Edits to a minibinder against UPF0237 protein IPN18_08735

The target was UPF0237 protein IPN18_08735, from the Bacteroidota/Chlorobiota group.

Target sequence: MIRDYVEKEIANRHGGSLPTEKFEGRVIITAFGINKPGIVAKITGSLAEMEIDLQDISQKIMQNFFTLIMIVDITSSPRNLKEVQEELARVGKELTIKIYAQHEDIFQYMFRI

Starting minibinder, 66 residues: MLREMMEVFRKAESGELSFEEAYIRMMRGMMEIAEEIEEGHEELEEERNLMVVYMYRFQKLIKAHQ

Structure prediction before any mutation:
């Protein structure tokens, strides 16, 4: 399993002692592509319209590339994960960038590497 | 793709690669796997998700050195 490969790297880095945090019910949103004005505003505006709570944001722009990674909570949204992904895919197509939404199961690795 | 992402991250940590070059290589990998998934290779979604973890940690690494 591809996850086993990552788990081995984590164990190697930490000598078998691992910090763990569990954040059930959260969604990771990743957006990337060629940077242009207004991307973050458009994405966060769409989150607000879907009543999604933003909990953490990490952004980098380098050599005209844009990468945005957000942790959000959709429990208060009237939309489920599939509907959120479909709307963000539409926004991404409009902005000519890739936007993905996924359940938080990879969060267990995001602070352990 | 994931294995390469991991190696690029380690080289950026050690100083073997500049942050700028490491970022470009990581971004190229993200665009490539996104394109393959869109072409029908949906089995790669878990790999892409794990590559996101390395990009996230890389952004934190850059911030820690500013």
């Amino acid at each position: 399993m591809i996850r086993d490969y990552v788990e081995k790297e984590i164990a190697n880095r930490h000598g078998g002692s691992l910090p763990t945090e569990k954040f059930e019910g959260r969604v990771i949103i990743t957006a990337f592509g060629i940077n242009k004005p207004g991307i973050v505003a458009k994405i966060t505006g769409s989150l607000a319209e879907m009543e999604i709570d933003l909990q953490d944001i990490s952004q980098k722009i380098m050599q005209n590339f844009f990468t945005l990674i957000m942790i959000v909570d959709i429990t208060s949204s009237p939309r489920n994960l599939k509907e959120v992904q479909e709307e963000l895919a539409r926004v991404g197509k409009e902005l000519t960038i890739k936007i993905y939404a996924q359940h938080e199961d990879i969060f267990q690795y995001m602070f352990r590497i | 793709m994931l294995r390469e992402m991991m190696e690029v991250f380690r080289k950026a940590e050690s100083g073997e690669l500049s942050f700028e070059e490491a970022y470009i290589r990581m971004m190229r990998g993200m665009m490539e796997i996104a394109e393959e998934i869109e072409e029908g290779h949906e089995e790669l979604e878990e790999e892409r998700n794990l590559m996101v973890v390395y990009m996230y940690r890389f952004q934190k690494l850059i911030k820690a050195h500013q």

All structures and outcomes here were computed predictions, not laboratory measurements.

Variant 1 changed M to V at position 27, L to M at 50, Q to L at 59 and K to E at 63. In the model, these edits left the binder better at binding the target. On binder helix 3, L59 gave up glutamine's hydrogen bonds but reached the nonpolar target I69, while E63 and the binder's K60 gained hydrogen bonds to target S58. Binder V27 retained only target F65, and M50 only target Y109. The gains may have outweighed these losses, although no edit was isolated. This variant became the running best.

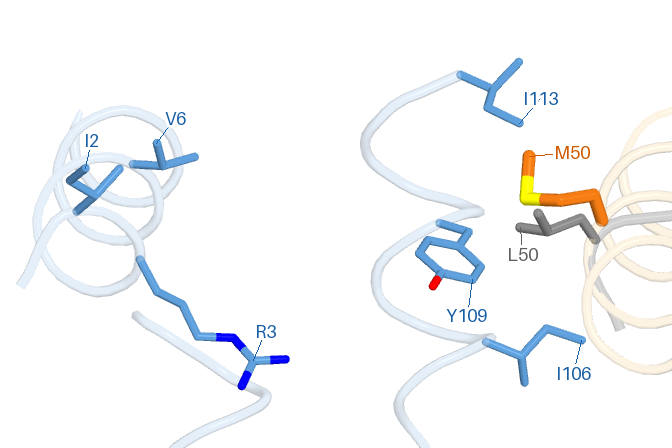
L to M at position 50 near target I2, R3, V6, I106 and Y109, with the old side chain gray, the new one orange and target residues blue. Throughout, dashed lines are the polar contacts of just the one model drawn; the discussion ignores those that don't recur across predictions.

Variant 2 changed E to M at position 20, Y to F at 23, N to S at 49 and Y to H at 56. In the prediction, this rendered the binder far less sticky toward the target. No reliable pose emerged. The original side chains had hydrogen-bonded to target Q63, T67, Q102 and D56, respectively, so disrupted polar pairing was a plausible cause.

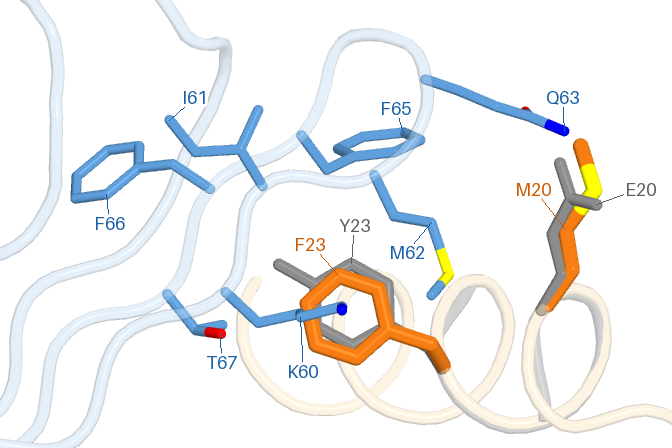
Y to F at position 23 and E to M at 20, overlaid on the earlier pose near target K60, M62, Q63 and T67.

Variant 3 changed F to L at position 19, Y to F at 23 and Q to N at 66: predicted binding went down. Binder Y23, on helix 2, had hydrogen-bonded to target T67 and the backbone of target K60. Phenylalanine still packed there, also reaching target F65 and F66, but lacked the hydroxyl for those bonds. That seemed the likeliest cost, since the other edited positions had only grazed the target.

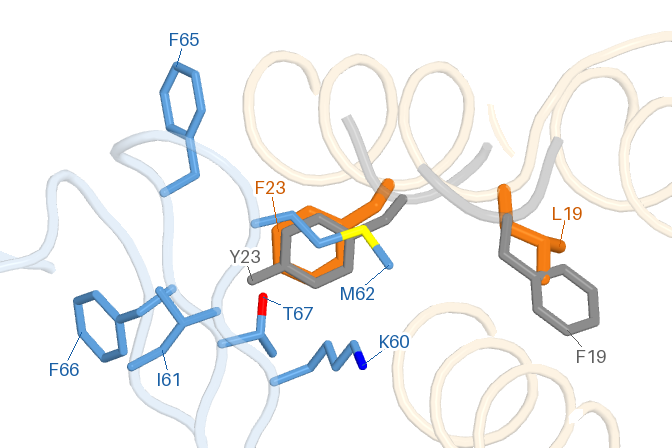
Y to F at position 23 and F to L at 19, near target K60, M62, F65, F66 and T67.

Variant 4 changed Y to F at position 23, M to E at 31 and L to Q at 59. Against the target, these edits made for a worse predicted binder. The tyrosine's hydrogen bonds were again absent, and the charged binder E31 abandoned methionine's packing against target F32 and F65. Binder Q59 recovered hydrogen bonds to target S58 and T67, apparently without compensating.

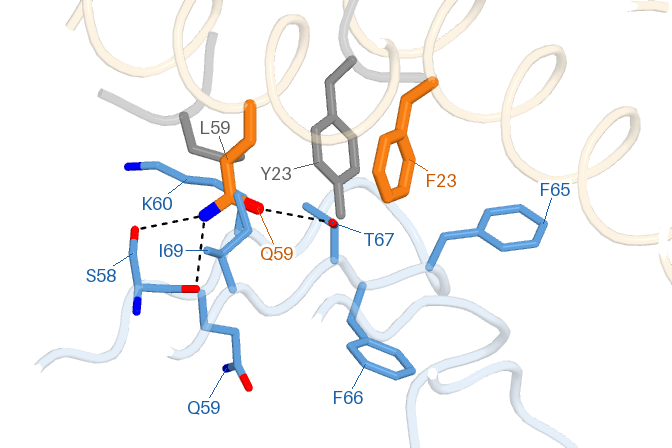
Y to F at position 23 and L to Q at 59, near target S58, K60, F65, T67 and I69.

Variant 5 changed I to S at position 24, M to L at 30 and N to Y at 49. Following these edits, the binder was predicted to bind more weakly. Binder S24 hydrogen-bonded to target Q63 but left target F65, while L30 still touched target F32. Binder Y49 lost asparagine's hydrogen bond to target Q102, and nearby V53 lost target I106, Y109 and M110, suggesting that the bulky ring disturbed helix 3 packing.

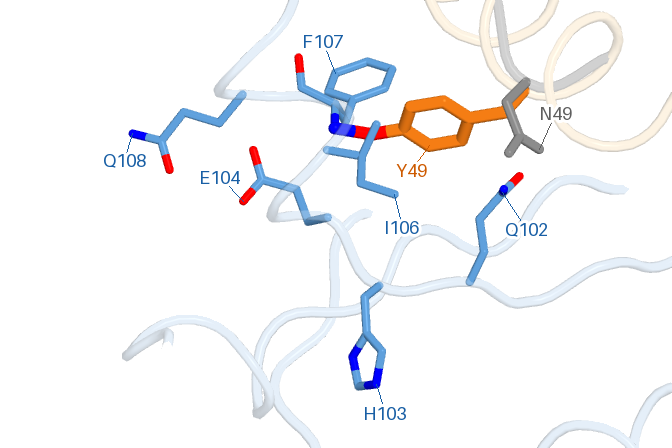
N to Y at position 49, near target Q102, I106 and F107.

Variant 6 changed E to K at position 20, M to R at 30 and Y to M at 56. As modelled, the edits left the binder much worse at binding, with no dependable placement. Possible causes included a positive charge where methionine had rested against target F32, and removal of the hydroxyl that had bonded to target D56. Variant 1 remained the running best.

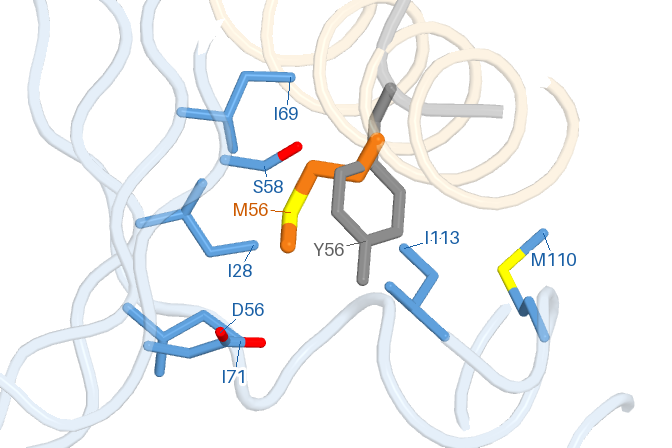
Y to M at position 56, near target D56, S58, I69 and M110.

Variant 7 changed only R to F at position 48, which rendered the binder stickier toward the target in the prediction. Arginine had lain against target Y100, whereas phenylalanine reached both Y100 and F32. An uncharged ring probably suited this aromatic patch better. Binder helix 2 also gained contacts, including a salt bridge from E35 to target K98, although helix 3 lost packing against target Y109. This variant became the running best.

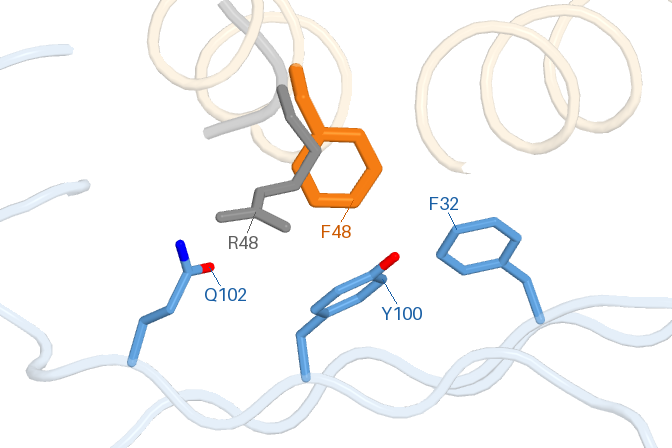
R to F at position 48, near target F32, Y100 and Q102.

Variant 8 changed only Y to E at position 23: predicted binding fell sharply. Glutamate kept a hydrogen bond to the side chain of target T67, but lost the packing on that residue and the bonds to the target backbone at K60 and T67. Neighbouring helix 2 contacts also disappeared. The site appeared to need tyrosine's ring and hydrogen-bond donor, neither of which a carboxylate supplies.

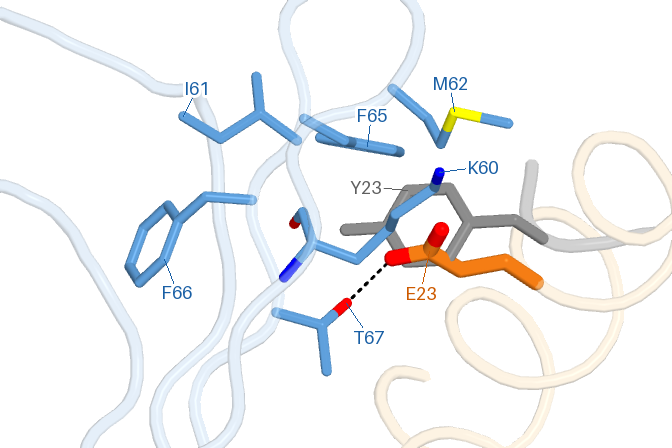
Y to E at position 23, near target K60, M62, F65 and T67.

Variant 9 changed E to R at position 20, M to I at 55 and L to A at 59. Against the target, this was expected to make a far worse binder. The complex could not be modelled with confidence. Alanine was probably too short to replace leucine against target S58, K60 and I69, and branched isoleucine may have fitted target T67 and I69 less well than flexible methionine. The charge reversal beside target Q63 may also have mattered.

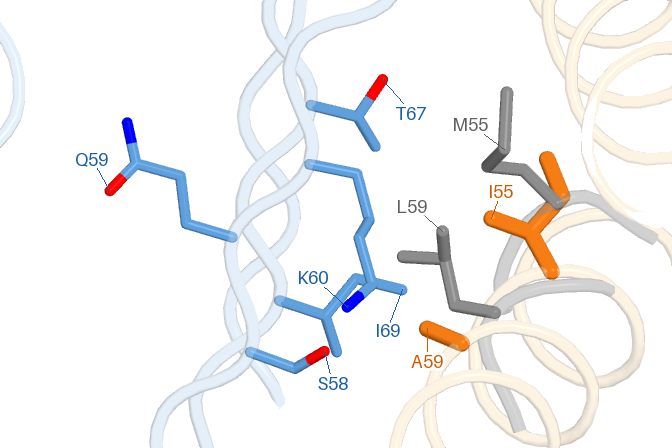
L to A at position 59 and M to I at 55, near target S58, K60, T67 and I69.

Variant 10 changed only L to K at position 59. Following this edit, the modelled binder bound much more weakly. Lysine hydrogen-bonded to target S58 and T67 but no longer packed against target I69 or K60. As with glutamine here, polar bonds seemed a poor substitute for leucine's nonpolar fit, and a positive charge near target K60 may have added a penalty.

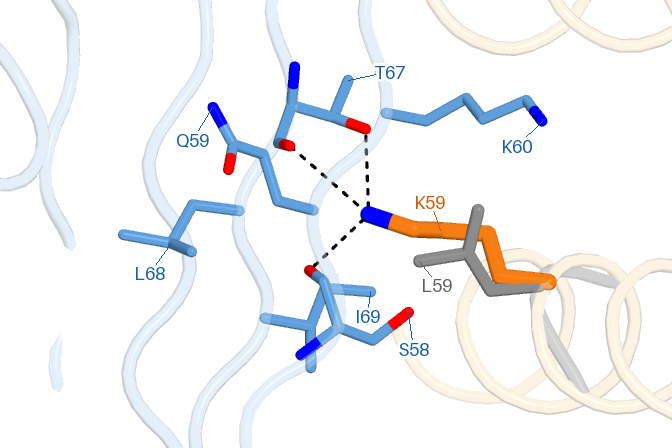
L to K at position 59, with the old binder overlaid on the new pose near target S58, Q59, K60, T67 and I69.

Variant 11 changed M to A at position 30, E to H at 35, N to D at 49 and I to S at 62. In the model, these edits left the binder far worse at binding. Binder D49 gained a salt bridge to target R3, but H35 lost the one to target K98, and S62 only brushed target K60. Binder A30 still touched target F32. Smaller nonpolar surfaces and the lost charge pair plausibly outweighed the gain.

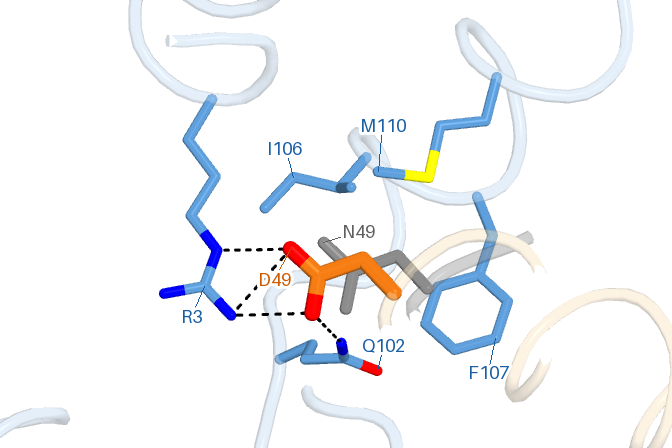
N to D at position 49, near target R3, Q102, I106 and F107.

Variant 12 changed F to K at position 19, E to M at 38, V to T at 53 and K to A at 60. This rendered the binder far less sticky in the prediction and left its pose uncertain. The edits removed the charges that had paired binder E38 with target K98 and binder K60 with target D56, and added a hydroxyl where valine had met target M110 and F111. Any of these could have contributed.

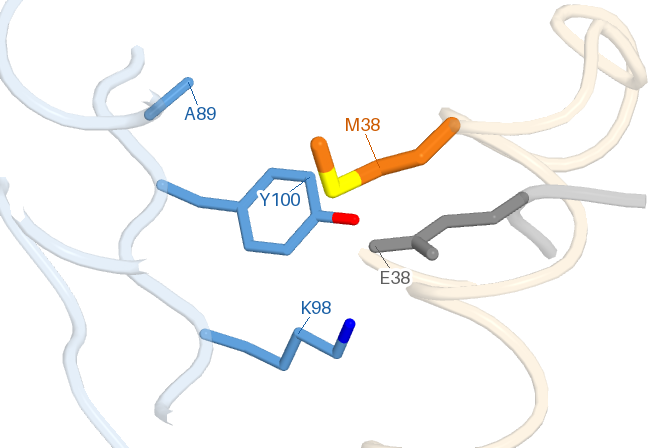
E to M at position 38, near target A89, K98 and Y100.

Variant 13 changed E to P at position 20, V to T at 27 and M to Y at 30: computed binding dropped steeply. Proline lost glutamate's hydrogen bond to target Q63. Binder Y30 reached target T30 as well as F32, and binder T27 still touched target F65, but binder I24 and R28 both lost that ring. Added bulk or the proline may have shifted helix 2.

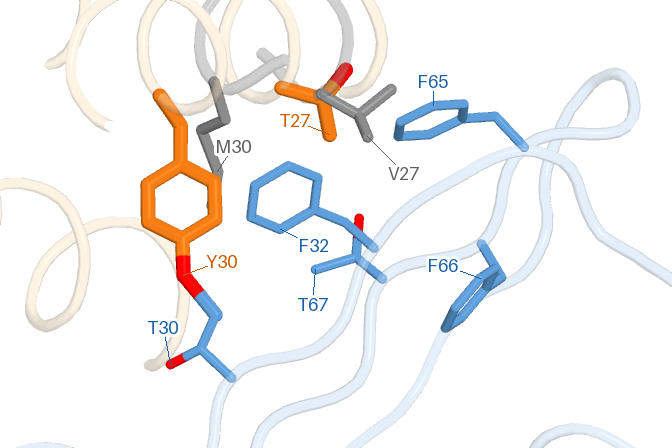
M to Y at position 30 and V to T at 27, near target T30, F32 and F65.

Variant 14 changed only F to Y at position 9. Against the target, this made for an essentially unchanged binder in the model. Neither ring, on binder helix 1, made a consistent target contact, which probably explained the indifference. Variant 7 remained the running best.

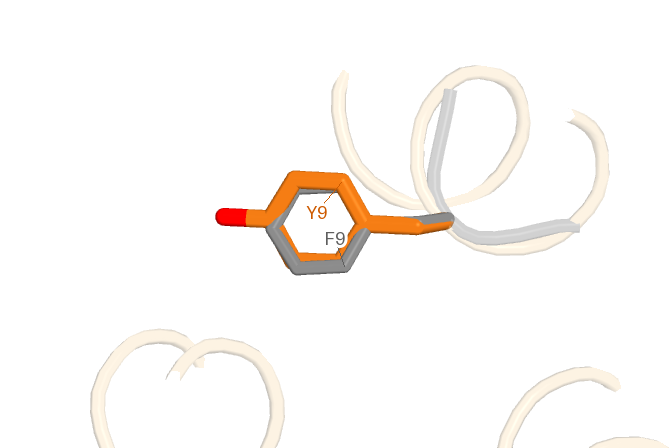
F to Y at position 9, with the old binder overlaid on the new pose and no target residue close enough to draw.

Variant 15 changed Y to V at position 23, E to W at 46, V to M at 53 and E to L at 63. Following these edits, the binder was predicted to bind far more weakly, and no trustworthy pose was found. Valine could not reproduce tyrosine's hydrogen bonds to target K60 and T67, nor leucine the glutamate's bond to target S58. Both losses were likely costs, though the larger side chains near target M110 could not be ruled out.

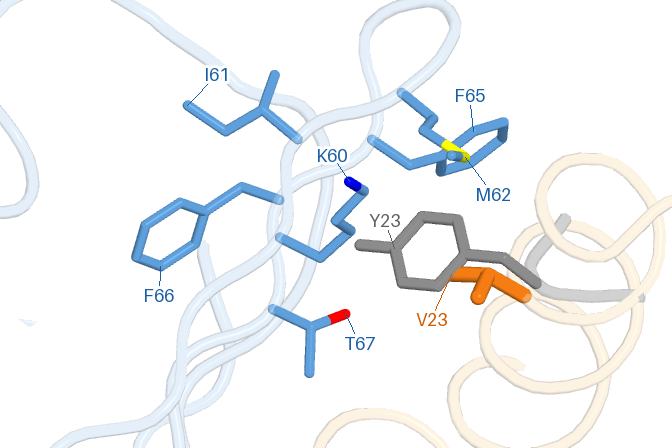
Y to V at position 23, overlaid on the earlier pose near target K60, M62, F65 and T67.

Variant 16 changed V to T at position 8, I to V at 24 and E to D at 47. As modelled, these edits left the binder better at binding. Binder V24 kept target Q63 and F65 but lost target M62, and positions 8 and 47 made no lasting target contact before or after. The contacts did not explain the improvement. This variant became the running best.

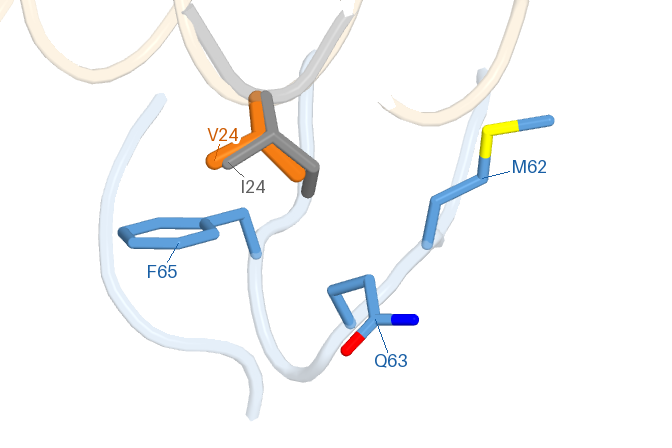
I to V at position 24, near target M62, Q63 and F65.

Variant 17 changed V to I at position 27, M to Y at 30, F to Q at 48 and V to W at 52. In the prediction, this rendered the binder much less sticky, with no well-defined pose. Glutamine removed the ring that had spanned target F32 and Y100. The other edits all added bulk, and tryptophan in particular may have overfilled valine's place against target T30 and F107.

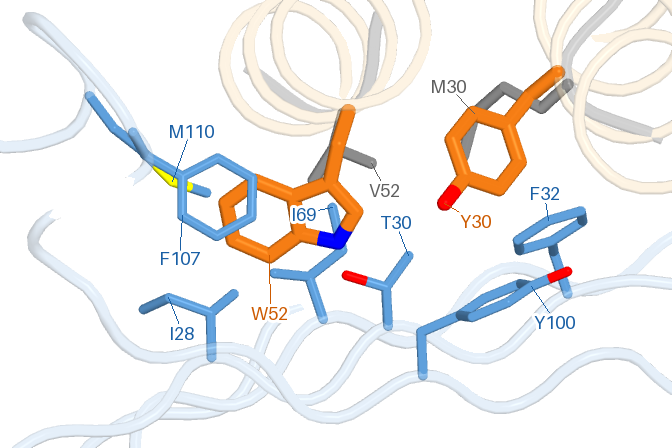
V to W at position 52 and M to Y at 30, overlaid on the earlier pose near target T30, F32, Y100 and F107.

Variant 18 changed M to S at position 1, V to I at 24, F to R at 48 and E to K at 63: predicted binding went down. Binder R48 lost target F32, and K63 lost the hydrogen bond to target S58. Binder I24 kept valine's partners, and S1 made no stable contact. The decline was consistent with the earlier benefit of phenylalanine at 48, although the edits were not separated. None was kept.

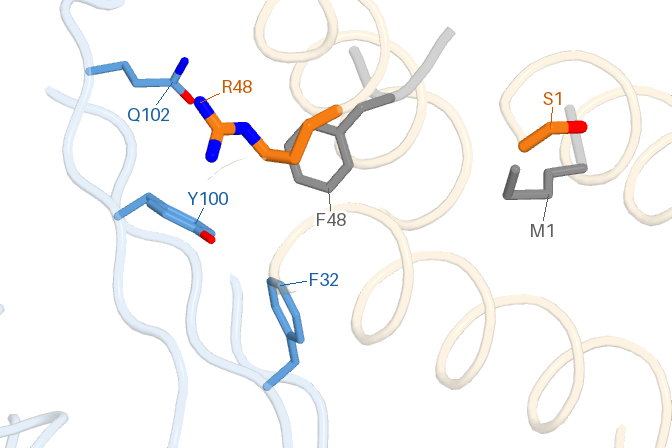
F to R at position 48 and M to S at 1, shown with target F32, Y100 and Q102.

The best design overall was variant 16, predicted to bind far better than the start. It carried T8, V24, V27, D47, F48, M50, L59 and E63, from variants 1, 7 and 16.

Final sequence: MLREMMETFRKAESGELSFEEAYVRMVRGMMEIAEEIEEGHEELEEDFNMMVVYMYRFLKLIEAHQ

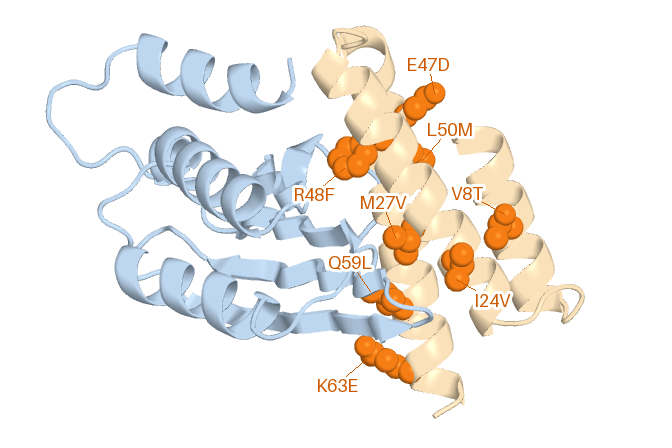
The final complex, with the target pale blue, the binder pale orange and side chains that differ from the start as orange spheres.

The predictions favored an interface carried by binder helices 2 and 3. Single edits gave the clearest preferences: tyrosine at 23 to pack and hydrogen-bond at target K60 and T67, phenylalanine at 48 to span target F32 and Y100, and leucine at 59 to cover target I69. Combined edits suggested, less firmly, compact nonpolar residues at binder 24 and 27 against target F65, methionines at 30 and 31 against target F32, and valines at 52 and 53 with tyrosine at 56 around target F107 and M110. The favored polar pairs were binder E20 with target Q63, E35 and E38 with target K98, N49 with target Q102, K60 with target D56, and E63 with target S58. The predictions disfavored losing the tyrosine at 23, placing lysine at 59 or arginine at 48, and combinations that broke those polar pairs or put large rings at 30 or 52.